The target was a NusG-like N-terminal domain-containing protein from Bacteroidales.

Target sequence: MEAEKDTEKESEIWYAMRATYRREPDAMRLLEKENLGCFVPMQYKISIKKGKKIRVLVPVVHNLLFVHARPSELKRIKSQVAYLQYITDTRSGQKIIIPDNEMQRFIAVAGSYSDHLLYFQPDELNLSKGTKVRITGGDFEGQEGIFLKVKGSRDRRVVIAIQGVIAVAMATIHPNLIEVIK

Starting minibinder sequence: SKKELRRKKSRVGNMVYDVGEQVLDILPEDDAKEIIKVFEKVNDAIDDGEFDKKKIIKLIKKIIKLMRKFGDEDLEKLIKKLKKIIKLIKE

All structures and changes in binding described here were computed, and none was checked by experiment.

The first mutant carried asparagine in place of the binder's Phe39, and the modelled interaction got weaker. The phenyl ring, on helix 2, had rested against target Tyr21. Asparagine hydrogen-bonded to that tyrosine, but binder Asn43 stopped doing so, and binder Leu24 and Glu40 lost contacts with target Arg22 and Arg23, respectively. The small amide seemed an incomplete replacement for the ring, and the starting sequence remained the working design.

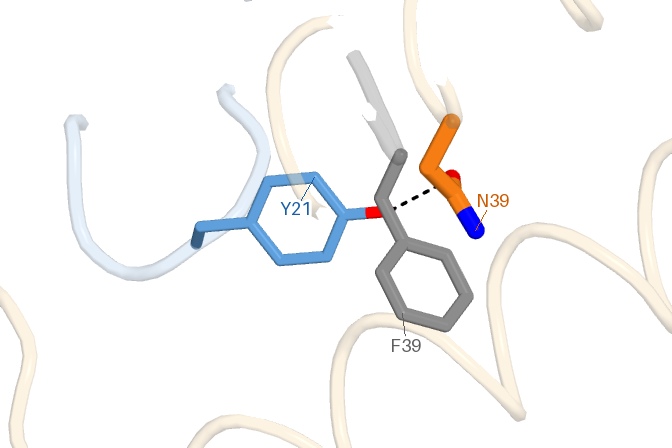
Asparagine in place of Phe39 beside target Tyr21, with the old side chain gray, the new one orange and the target blue. Only one of the repeated predictions is pictured each time, with dashes for its possible hydrogen bonds; only those that persist from model to model count as bonds in the text.

Asparagine in place of Tyr17, together with glutamate in place of Asp44, left predicted binding about the same. On helix 1, Tyr17 had lain against target Arg18, Thr20 and Tyr21 and hydrogen-bonded to Asn63. Those contacts disappeared, perhaps offset by new hydrogen bonds from binder Asn17 and Asn43 to target Gln85. Either acid at position 44 only grazed the target. Neither substitution was kept.

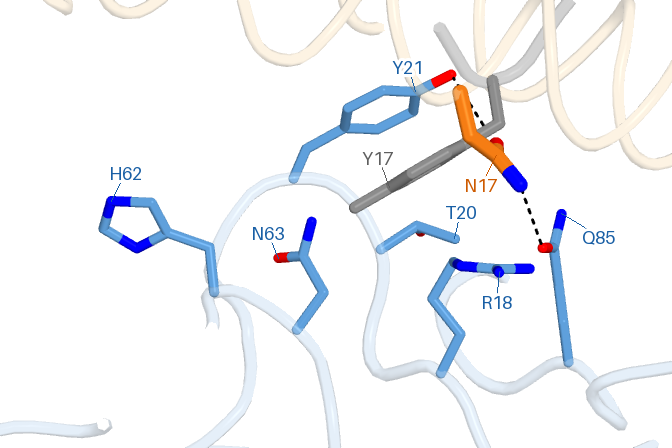
Asparagine in place of Tyr17, with target Arg18, Thr20, Tyr21, Asn63 and Gln85.

A helix 2 mutant with tryptophan in place of Phe39, histidine in place of Asn43 and arginine in place of Asp47 scored far below the working design. It could not be placed reliably on the target. Larger rings may have crowded target Tyr21, and arginine put a positive charge where aspartate had paired with target Lys78, but these effects could not be separated.

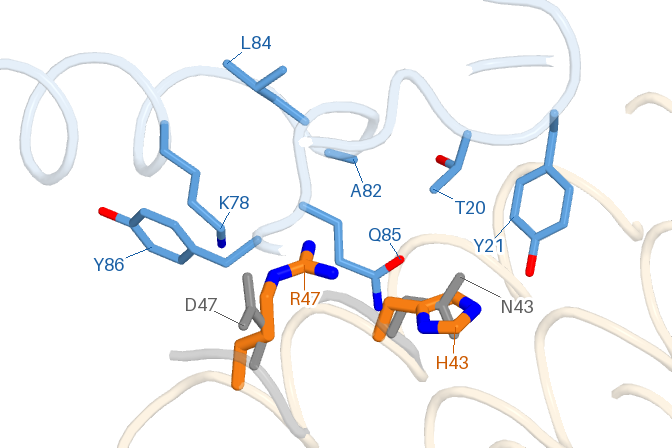
Histidine in place of Asn43 and arginine in place of Asp47, laid onto the earlier pose near target Tyr21, Lys78 and Gln85.

With asparagine in place of Asp47 alone, the predicted effect was neutral. The salt bridge to target Lys78 became a hydrogen bond, and the amide also lay against target Gln85. A negative charge thus appeared dispensable here, although the substitution was not adopted.

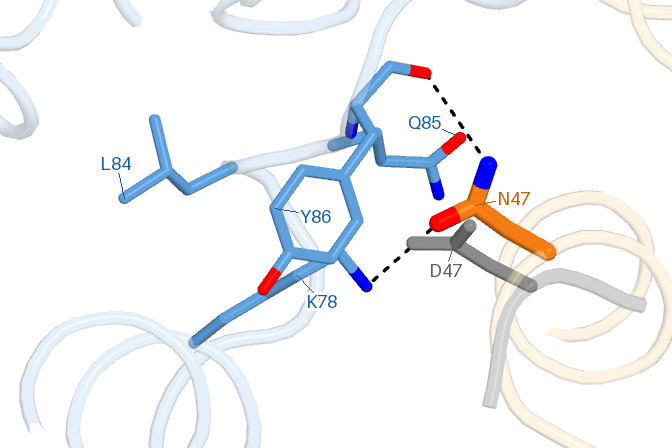
Asparagine in place of Asp47, with target Lys78 and Gln85.

Threonine in place of Arg7 and histidine in place of Ser10 gave a mutant expected to be a weaker binder. Early in helix 1, Arg7 had run along target Arg91 and Ser92, hydrogen-bonding to the Arg91 backbone, while Ser10 had bonded to target Thr88. Neither replacement kept a stable contact. The binder shifted, and its Asn14 lost a hydrogen bond to target Arg18, suggesting that the original pair helped to position the helix.

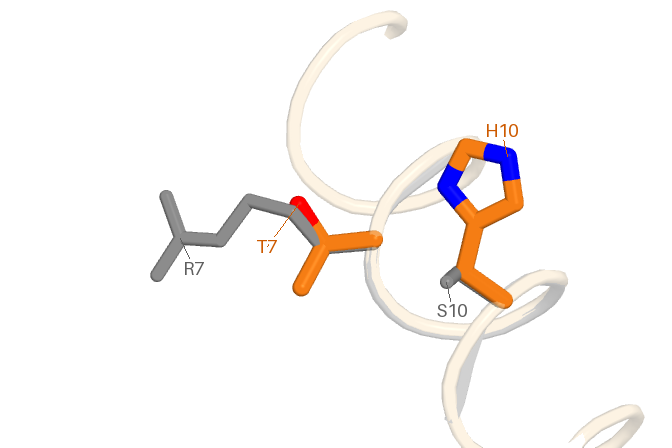
Threonine in place of Arg7 and histidine in place of Ser10, with the old binder laid onto the new pose.

The next mutant, with only asparagine in place of Arg7, was inferior by the score. It retained the hydrogen bond to the backbone of target Arg91 but no longer packed against Arg91 and Ser92. Arginine's long side chain therefore probably contributed through surface contact with this loop.

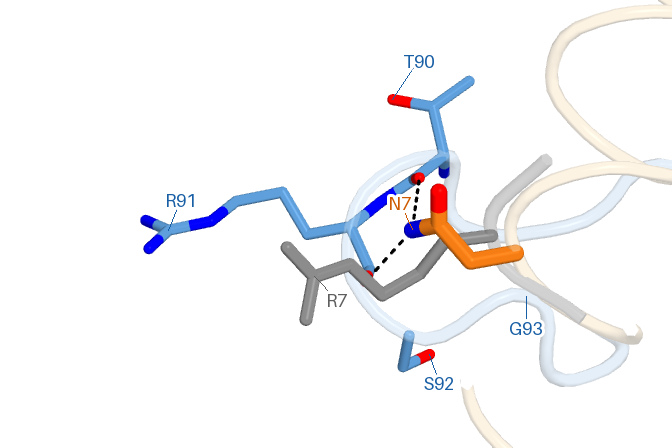
Asparagine in place of Arg7, beside target Thr90 to Gly93.

When valine stood in place of Phe39, the modelled interaction got much weaker. No dependable binding arrangement emerged. Valine is hydrophobic, but it may have been too short to reach target Tyr21, and its branching near the backbone suits a helix poorly.

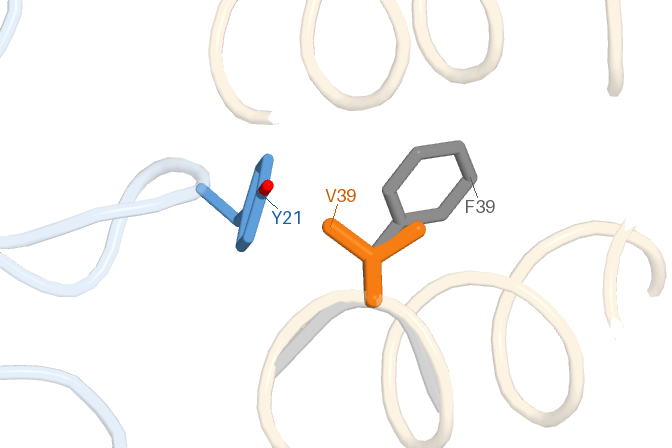
Valine in place of Phe39, laid onto the earlier pose beside target Tyr21.

Isoleucine in place of Arg7, combined with asparagine in place of Phe39, scored about level with the working design. Isoleucine preserved the packing against target Arg91 and Ser92 without the hydrogen bond, and binder Arg6 gained contacts with target Ser92 and Gln94. Asn39 now both bonded to and leaned on target Tyr21. Since Asn39 alone had been unfavorable, isoleucine apparently compensated for it. The pair was not carried forward.

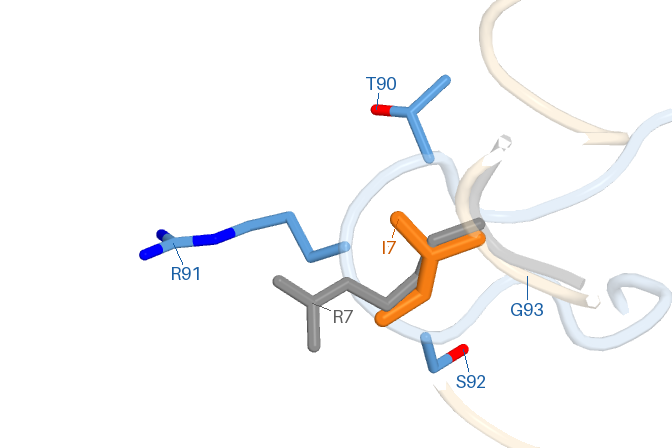
Isoleucine in place of Arg7, beside target Thr90 to Gly93.

For phenylalanine in place of Glu21, methionine in place of Leu24 and lysine in place of Glu40, the predicted effect was strongly negative. The model found no convincing complex. All three original residues had touched target Tyr21, and the two glutamates had formed salt bridges with target Arg22 and Arg23. Removing both acids and adding a base plausibly suited this positive loop badly.

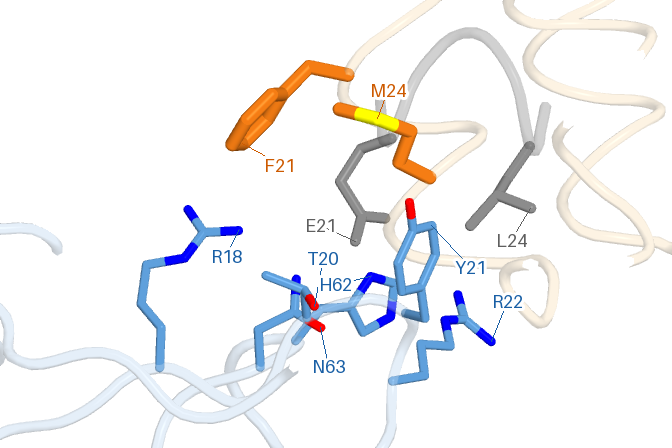
Phenylalanine in place of Glu21 and methionine in place of Leu24, with target Tyr21, Arg22 and Asn63.

The mutant with lysine in place of the binder's Leu88 was superior by the score and became the working design. Neither side chain at this helix 4 position made lasting contact with the target. Elsewhere, binder Arg6 gained packing against target Gln94, while the losses included the links from binder Glu21 to target Asn63 and from binder Glu40 to target Arg23. The contacts did not explain the improvement.

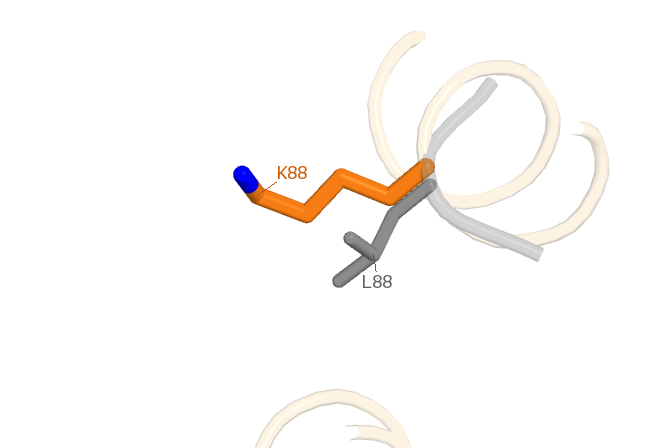
Lysine in place of the binder's Leu88.

On this background, serine in place of Arg7 and serine in place of Glu21 made the modelled interaction much weaker. Both serines found hydrogen bonds, Ser7 to the backbone of target Thr90 and Arg91, and Ser21 to target Arg22 and Asn63. These apparently could not make up for the packing of the longer side chains and the bond from Glu21 to the backbone of target Tyr21.

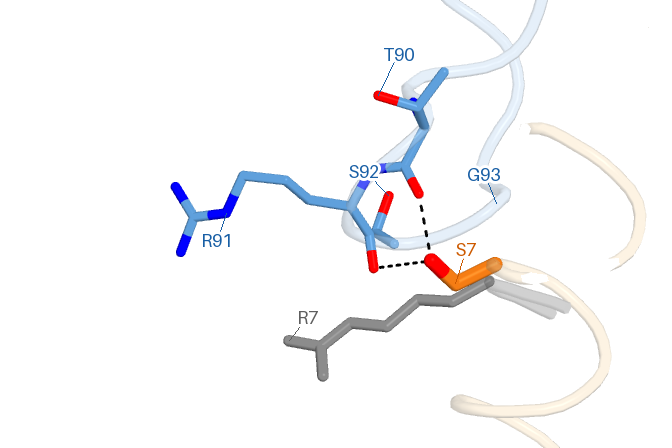
Serine in place of Arg7, beside target Thr90 to Gly93.

Asparagine in place of Glu21, on its own, scored far below the working design. The amide bonded to target Asn63 but gave up both the packing against target Tyr21 and the hydrogen bond to its backbone. A neutral residue probably engaged this arginine-bearing loop less well than an acid did.

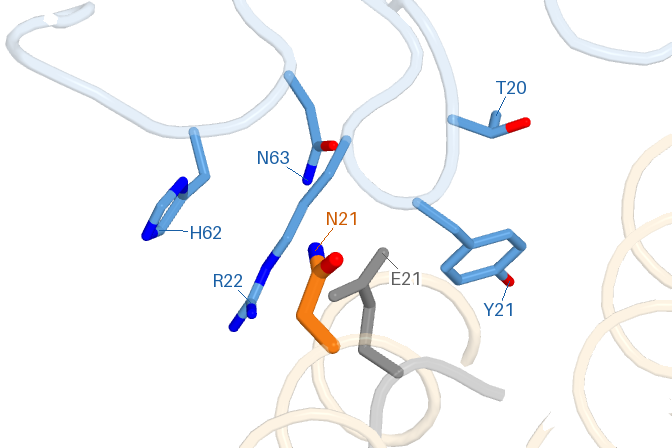
Asparagine in place of Glu21, with target Tyr21, Arg22 and Asn63.

A mutant with alanine in place of Arg7 and lysine in place of Glu40 was expected to be a much weaker binder. Its position on the target was uncertain. Alanine removed most of the side chain that had met target Arg91 and Ser92. Lysine, replacing a residue that had rested on target Tyr21 and Ala82, may have been repelled by the target's nearby Arg23. Either or both could have been responsible.

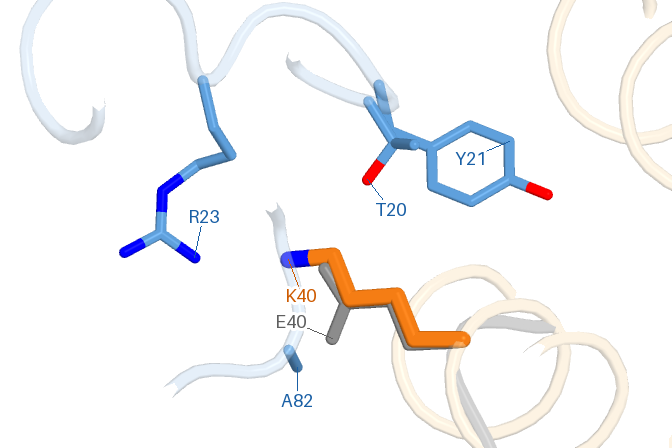
Lysine in place of Glu40, laid onto the earlier pose near target Tyr21, Arg23 and Ala82.

Methionine in place of Gly20, on helix 1, had a large negative predicted effect. Glycine had only brushed target Tyr21, whereas methionine pressed against it. Binder Glu21 meanwhile exchanged its hydrogen bond to that tyrosine's backbone for one to target Asn63. The glycine may have been leaving room that the target loop needed.

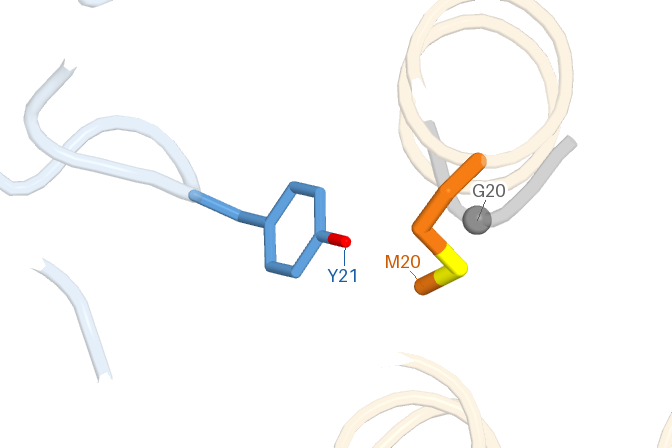
Methionine in place of Gly20, beside target Tyr21.

With aspartate in place of Ser10, the mutant was far inferior by the score. The hydrogen bond to target Thr88 vanished, binder Arg6 left target Gly93 and Gln94, and binder Arg7 lost its bond to target Arg91. Contacts regained by binder Glu21 and Glu40 evidently did not compensate. Repulsion from target Asp89 was one possible cause.

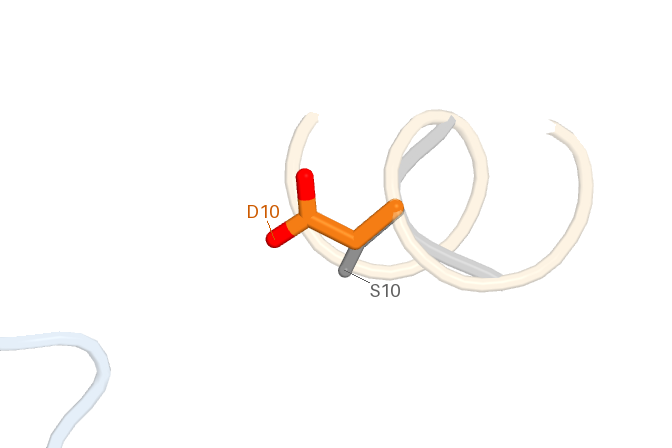
Aspartate in place of Ser10, with the old binder laid onto the new pose.

Next came phenylalanine in place of Tyr17, aspartate in place of Glu21 and leucine in place of Glu40. The modelled interaction got stronger, and all three joined Lys88 in the working design. Phe17 kept the ring contacts with target Arg18, Thr20 and Tyr21 and, lacking a hydroxyl, simply packed against Asn63. Asp21 hydrogen-bonded to target Asn63 and held target Arg22 through a salt bridge and a backbone hydrogen bond. Leu40 reached target Tyr83 as well as Tyr21 and Ala82, a patch likely to suit a nonpolar side chain. Binder Asn43 also traded its bond to target Tyr21 for bonds to Thr20, Gln85 and the Ala82 backbone. No single substitution could be credited.

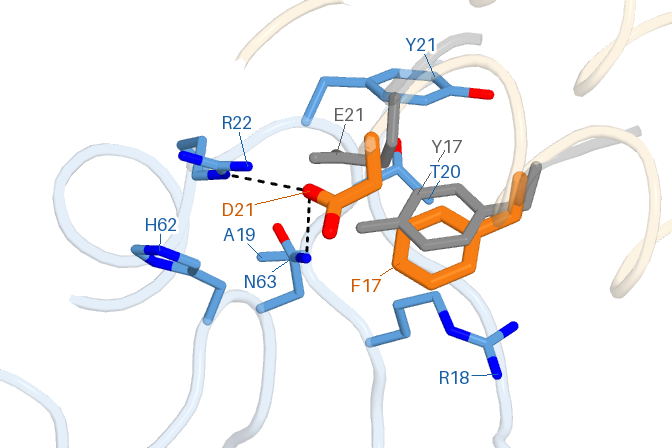
Phenylalanine in place of Tyr17 and aspartate in place of Glu21, with target Arg18, Thr20, Tyr21, Arg22 and Asn63.

A mutant carrying glutamate in place of Lys37 and valine in place of Asp44, both on helix 2, scored above the working design and replaced it. Valine settled against target Ala82, which aspartate had scarcely reached, plausibly extending the nonpolar contact beside binder Leu40. Position 37 had no consistent target contact before or after, although its charge reversal might have helped at a distance.

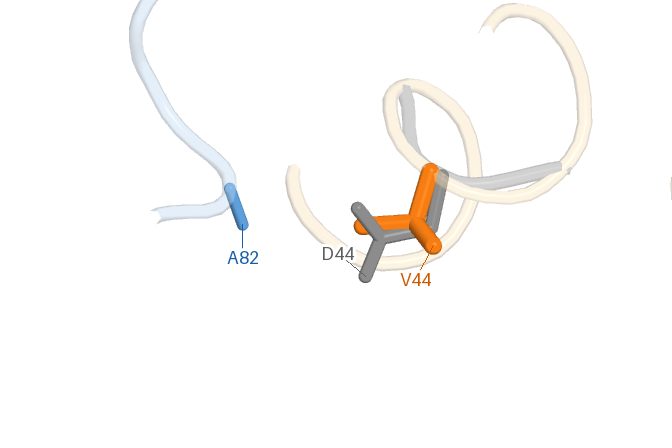
Valine in place of Asp44, beside target Ala82.

Lysine in place of Ser10 and glutamine in place of Phe39 produced a strongly negative predicted effect, and neither was kept. The complex could not be modelled with confidence. Lysine may have been too long for the site by target Thr88, and glutamine removed the ring that had met target Tyr21.

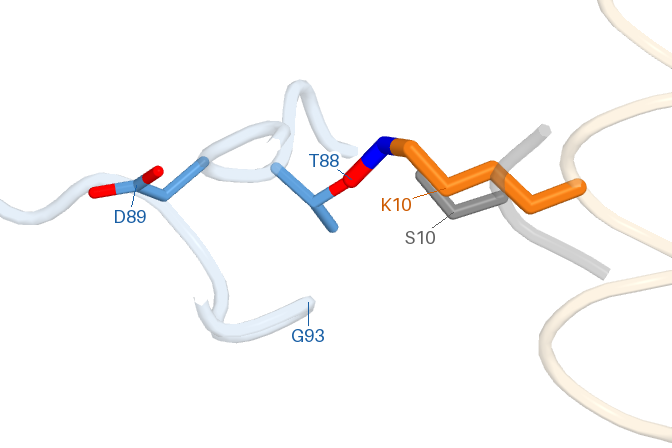
Lysine in place of Ser10, with target Thr88, Asp89 and Gly93.

The best design overall thus carried Phe17, Asp21, Glu37, Leu40, Val44 and Lys88. Its interface was modelled confidently, and it was expected to be a much stronger binder than the starting design.

Final sequence: SKKELRRKKSRVGNMVFDVGDQVLDILPEDDAKEIIEVFLKVNVAIDDGEFDKKKIIKLIKKIIKLMRKFGDEDLEKLIKKLKKIIKKIKE

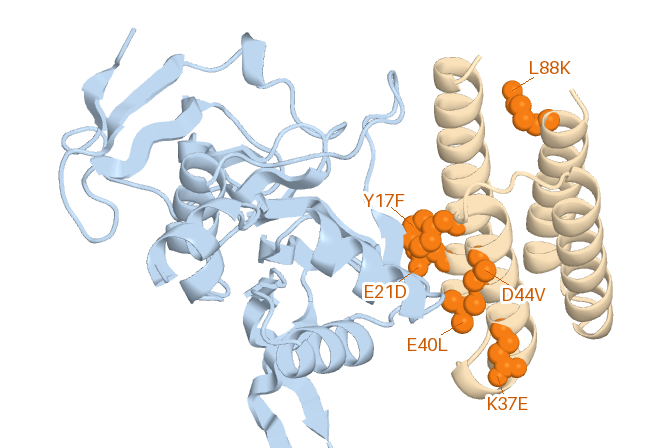
The whole final complex, with the target pale blue, the binder pale orange and side chains that differ from the start as orange spheres.

The predictions favored a binder that surrounded target Tyr21 with nonpolar side chains, supplied by Phe17, Leu24, Ile36, Phe39 and Leu40, while Gly20 left room and Val44 covered target Ala82. They also favored an acid at binder position 21, which in the final design joined Asp25 in pairing with target Arg22. Binder Asn14 and Asn43 provided hydrogen bonds, and either aspartate or asparagine at position 47 served target Lys78. Along the target loop from Thr88 to Gln94, the preferred binder residues were a small, hydrogen-bonding serine at position 10 and a side chain able to pack at position 7, such as arginine or possibly isoleucine.

Single substitutions in the binder argued against bulk at position 20, a neutral amide at 7 or 21, aspartate at 10, and valine or asparagine at 39. Lysine at 10 or 40 also looked unfavorable in the predictions, although each was tried only alongside other substitutions.